# Shaping a minibinder against a bacterial Fido domain

The target is a bacterial Fido domain-containing protein. Its binding site is mostly helical, running across M12, I16 and A19 to a largely nonpolar patch around L78, A82 and F86, with the strand residues D91 and L92 alongside. The 63-residue binder meets it with helix 1, helix 3 and a C-terminal tail.

None of these binders has been made or tested, so all structures and outcomes are computed. Each design is compared with the parent sequence, the best one up to that point.

Target sequence: MEYLSGEDILVMHSEIVDATGGTHGIRDTELFISIIERPKASFGGTEMHATVFAKAAVYLESLAQYHVFIDGNKRTALAASARFLFVNGYDLTASNTEVEVFVLRTVEEKLGLEEIADWFESNVKRINS

Starting binder: MKKDTIYDIFYAIFKFFRKNMSEEDFEKFKSAFEKARDNGDDAKDLNKLIRFFFKKNFSFKLK

1. Is there any binding penalty from F10Y/I13L/N47H? Result: yes, a large predicted one. In the parent, the binder's F10 lies against target M12, E15 and I16, I13 against M12, A79 and R83, and N47 against A19. The variant has no reliable pose, so the effects of the added hydroxyl, shifted branch and new ring remain unclear.

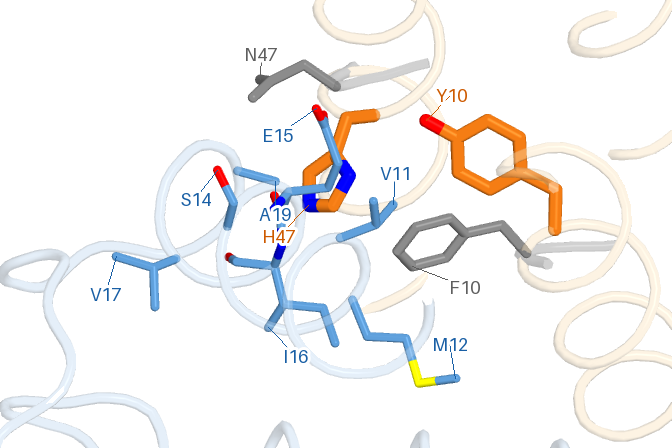
N47H and F10Y are overlaid on the parent pose near target M12, E15, I16 and A19, with old side chains gray, new ones orange and target residues blue. Throughout, dashed lines are the polar contacts of just the one model drawn; some don't hold up in repeat predictions, and the text doesn't count them.

2. Does binding rise after F16R/L62S/K63R? Result: no, it is predicted to fall steeply. The binder's F16 normally nestles among target A82, L85, F86, L92 and V124, a poor place for a charge. Serine also strips away the bulk that L62 rests on target V103 and L104. Either could explain why the model cannot place this variant.

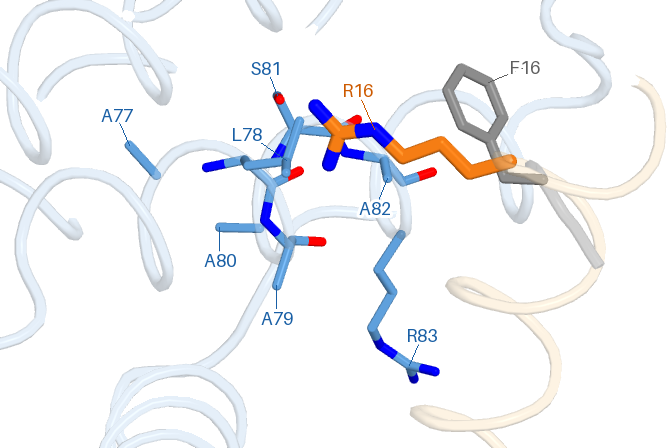
F16R is overlaid on the parent pose near target L78, A79, A82 and R83.

3. Would you keep the F54Y/K63P variant or drop it? Result: drop it; modelled binding suffers badly. The binder's F54 fits against target I16, T20 and R75, where a hydroxyl may lack room. K63 makes backbone hydrogen bonds with target residues 72 to 75, and proline has no amide hydrogen to donate. No convincing complex emerges.

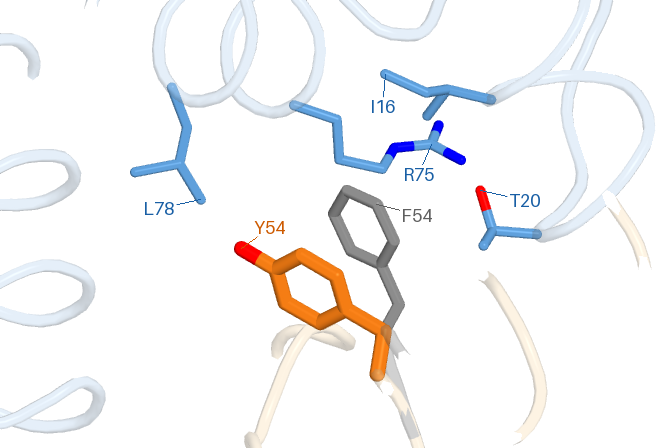
F54Y is overlaid on the parent pose beside target I16, T20, R75 and L78.

4. Is binding lower or higher after F17Q/N20H? Result: much lower, the model predicts, with no settled pose. Glutamine puts a polar amide where the binder's F17 covers target L78, A82, L92 and V99. Histidine may also be too bulky to reproduce N20's hydrogen bonds to target A94 and N96.

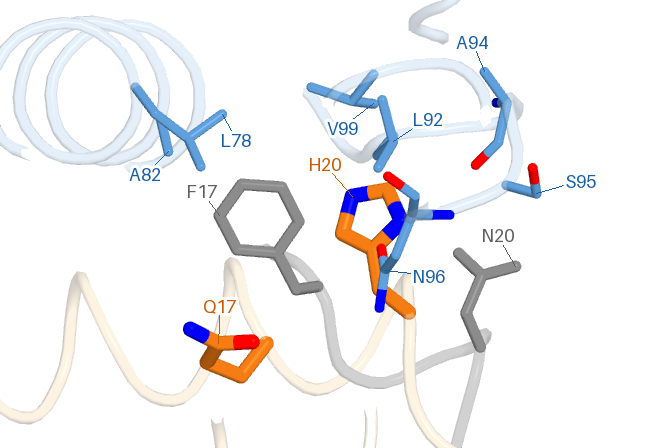
N20H and F17Q are overlaid on the parent pose near target L78, L92, A94 and N96.

5. Would F17P/R18H be a step backward? Result: yes, predicted binding worsens sharply and the pose becomes uncertain. Proline removes the F17 ring and probably distorts helix 1. Histidine, shorter and mostly neutral, is unlikely to maintain R18's salt bridge with target D91.

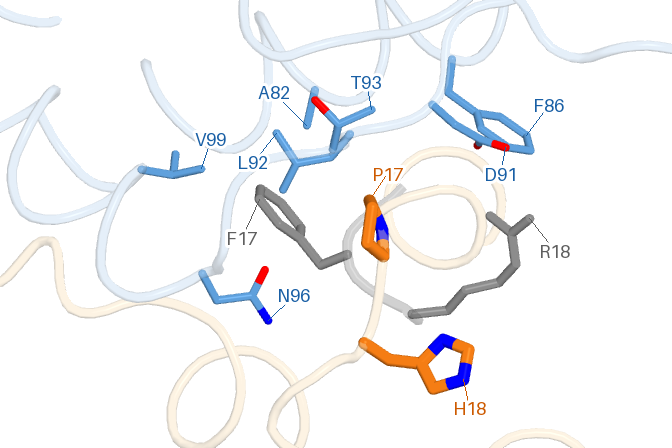
F17P and R18H are overlaid on the parent pose near target A82, D91, L92 and V99.

6. Is binding preserved in the K19E/K61I variant? Result: no, it is predicted to be greatly reduced. On paper, glutamate relieves the repulsion between binder K19 and target K125, while isoleucine suits target L104, which the tail's K61 touches. Yet no dependable pose is found, and the parent's contacts do not explain why.

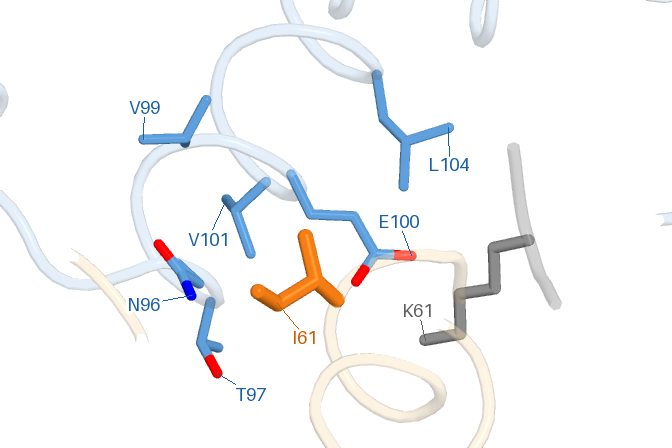
K61I is overlaid on the parent pose near target E100 and L104.

7. Does I13F/R51K carry a binding penalty? Result: yes, a heavy computed one, with no clear docking position. The binder's I13 sits between target M12, A79 and R83, where a phenyl ring may be too large. R51K is milder, keeping a long, positive side chain in helix 3 beside target A19.

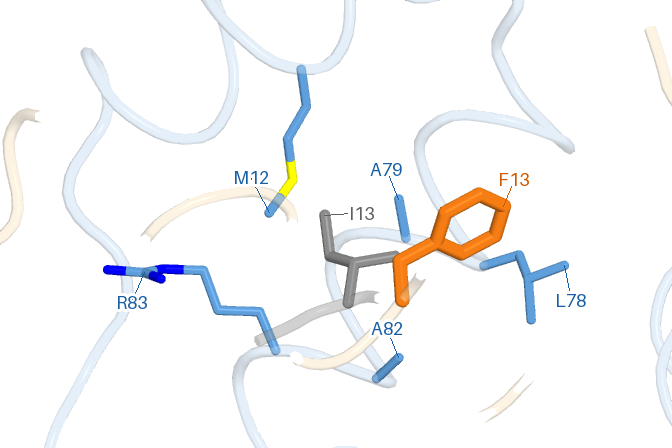
I13F is shown among target M12, A79, A82 and R83.

8. Does binding rise with N20F/I50V? Result: no, the prediction is a large fall. Phenylalanine cannot make N20's side-chain hydrogen bonds near target N96, and valine trims a carbon from I50, which leans on target E15, I16 and A19. The variant's placement is too uncertain to say more.

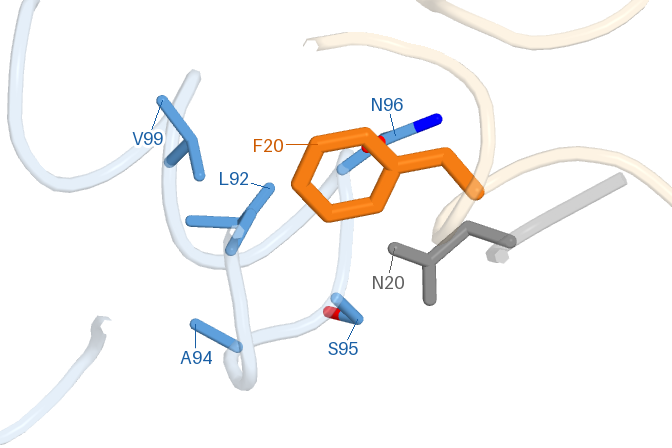
N20F is overlaid on the parent pose near target A94, S95 and N96.

9. Should we keep or drop F16I/K61A/K63Q? Result: drop it; predicted binding suffers, though less than in the preceding designs. Isoleucine is nonpolar but probably cannot span the broad target patch that F16 covers. Alanine likely gives up K61's contact with target L104. Again, no pose can be trusted.

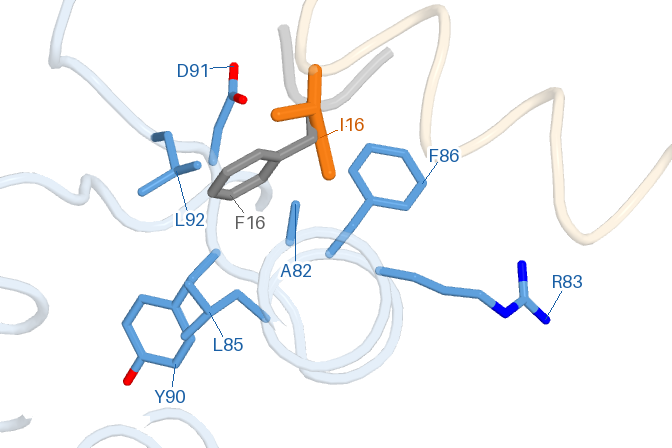
F16I is shown beside target A82, L85, F86 and L92.

10. Is binding lower or higher after I9M/K63Q? Result: higher in the model, and this becomes the parent sequence. M9 touches the same target residues as I9 (D8, V11, M12 and R83), and its flexible chain may fit them better. Q63 retains backbone hydrogen bonds only with target N73 and K74. Elsewhere, binder M1 gains contacts with target E7 and D8, including a backbone hydrogen bond to E7. Binder D8 loses its hydrogen bond to target R83, and binder N57 stops packing against target N96. Neither change can be credited alone.

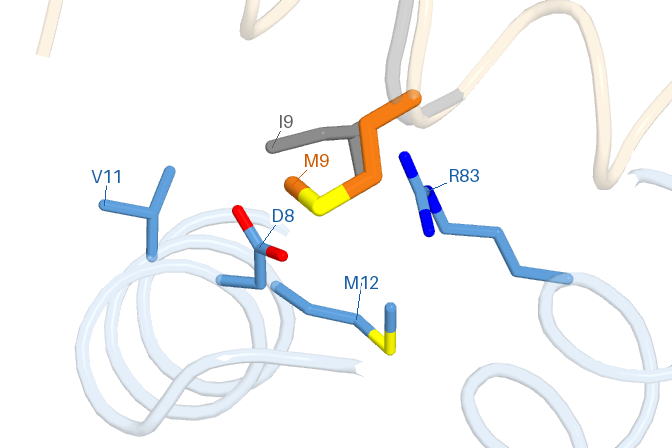
I9M is shown against target D8, V11, M12 and R83.

11. Is K15R/N20S/R51K a step backward? Result: no, it is a big predicted step forward and the new parent sequence. Binder positions 15 and 51 keep their contacts with target F86 and A19, respectively. N20 only rests against target N96 in design 10, whereas the smaller S20 also hydrogen-bonds to its backbone. That bond is a plausible contributor, although the three changes arrive together. The presence of R51K here also points to I13F as the likelier problem in design 7.

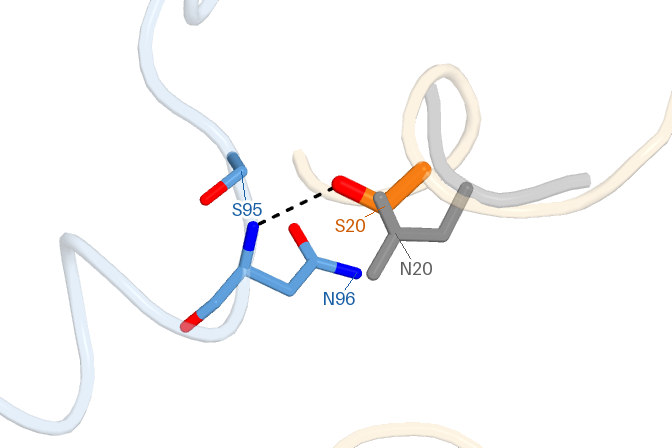
N20S is shown next to target S95 and N96.

12. Does the F16I/F54L variant preserve binding? Result: no, computed binding is far weaker and the pose is unresolved. The binder loses one ring against target L85, F86 and L92, and another against I16, T20 and R75. Both replacements are hydrophobic, which suggests that size and shape matter in at least one of these spots.

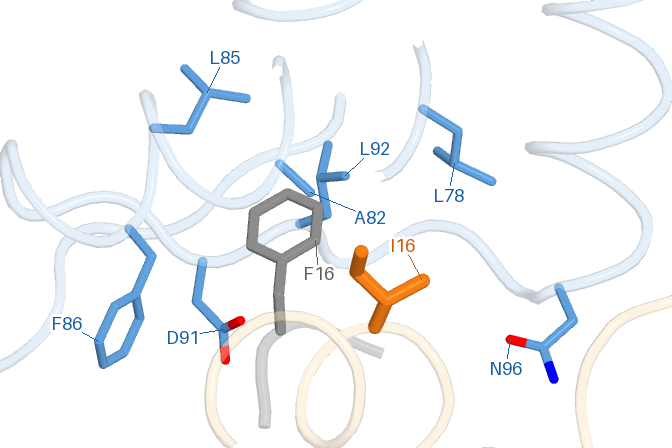
F16I is shown among target A82, L85, F86 and L92.

13. Any binding penalty from M9E/N57Q? Result: yes, a severe one is predicted, with no firm placement. Glutamate brings a negative charge to target V11, M12 and the acidic D8, a cost that nearby R83 may not repay. Lengthening N57 in helix 3 could also upset its hydrogen bond to target N96.

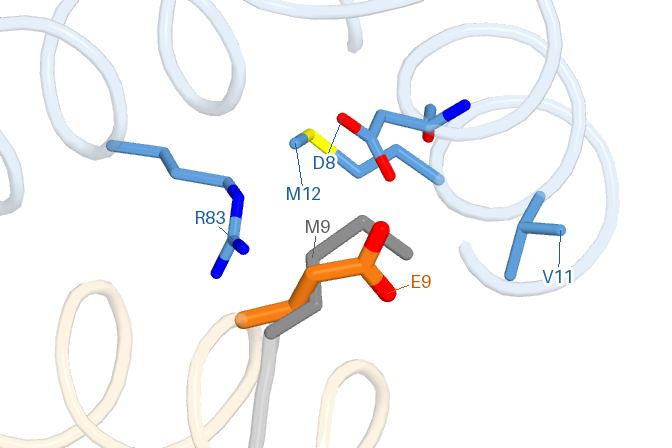
M9E is shown near target D8, V11, M12 and R83.

14. Does binding go up after T5V/I6A/I50L? Result: no, it drops sharply in the model, which finds no consistent pose. The binder's T5 has no lasting target contact. Alanine probably loses I6's reach to target V11, and leucine reshapes the side chain facing target E15, I16 and A19.

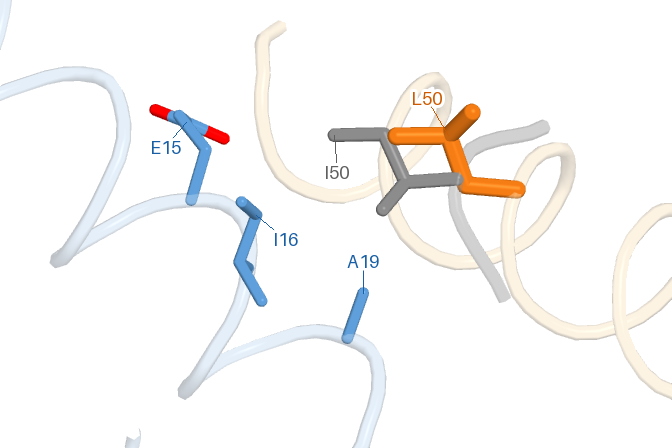
I50L is overlaid on the parent pose beside target E15, I16 and A19.

15. Would you keep I13F/R18K/R37K? Result: no, drop it; predicted binding suffers greatly and the complex is poorly defined. Lysine preserves the charge that R18 offers target D91, though not its geometry, and R37 in helix 2 has no steady target contact. I13F is shared with design 7, strengthening the suspicion of crowding near target M12 and A79.

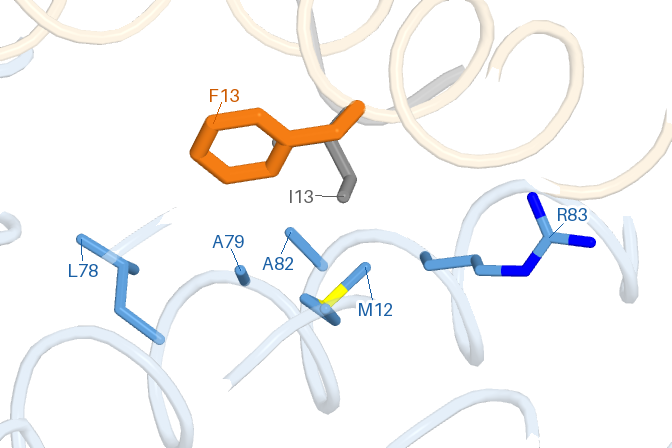
I13F is shown beside target M12, A79, A82 and R83.

16. Is binding lower or higher with F10M/F54L/N57G? Result: predicted to be far lower, without a credible pose. The binder's F10 and F54 both contact target I16, and both lose their rings. Glycine removes the side chain with which N57 meets target N96 and may loosen helix 3.

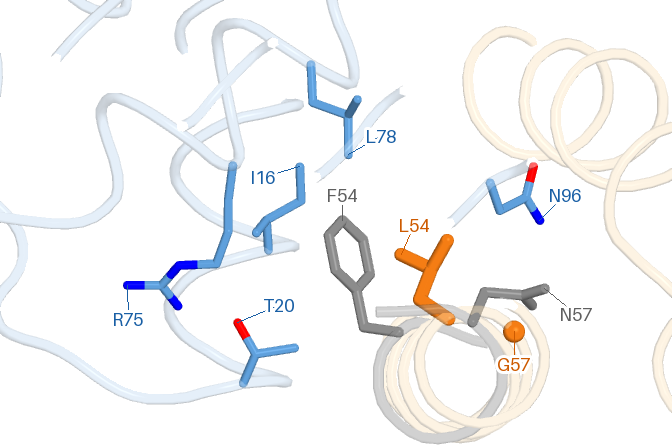
F54L and N57G are overlaid on the parent pose near target I16, T20, R75 and N96.

17. Would F17K/F54Y set this binder back? Result: yes, modelled binding is much worse, and the pose is in doubt. Lysine brings a charge to the nonpolar target patch of L78, A82, L92 and V99. Like glutamine and proline, it is probably a poor substitute for the F17 ring. F54Y may add to the cost, as suspected in design 3.

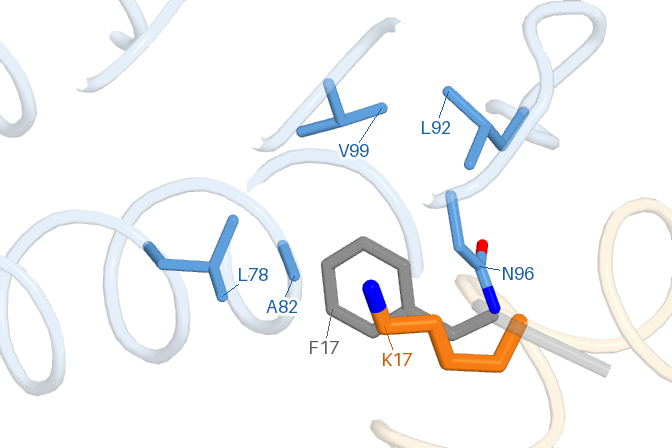
F17K is overlaid on the parent pose among target L78, A82, L92 and V99.

The best sequence overall is design 11, which carries I9M/K15R/N20S/R51K/K63Q. It has a confidently modelled interface and is predicted to bind far better than the start.

Final binder: MKKDTIYDMFYAIFRFFRKSMSEEDFEKFKSAFEKARDNGDDAKDLNKLIKFFFKKNFSFKLQ

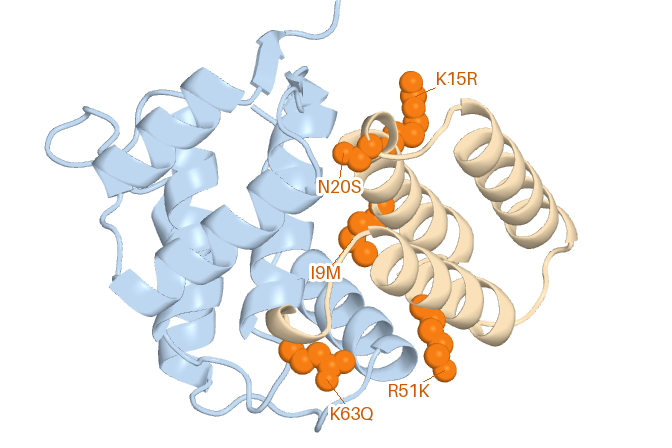
The final complex shows the target in pale blue and the binder in pale orange, with side chains that differ from the start as orange spheres.

What does this target want? Every design combines changes, so the lessons for single positions are inferences. The predictions favor a nonpolar face on helix 1: F16 and F17 over target L78, A82, L85, F86 and L92, with methionine at 9, phenylalanine at 10 and a compact isoleucine at 13 around target M12. On helix 3, they favor keeping I50 and F54 against target I16.

Around that core, the predictions favor R18 paired with target D91, and small polar side chains, S20 and N57, hydrogen-bonded to target N96. In the tail, F58 and L62 pack near target L78 and V103, while S59 hydrogen-bonds to target E100. The changes to avoid are charges at binder positions 9, 16 and 17, rings at 13 or 20, proline within helix 1, and replacement of the core phenylalanines, even by similar side chains.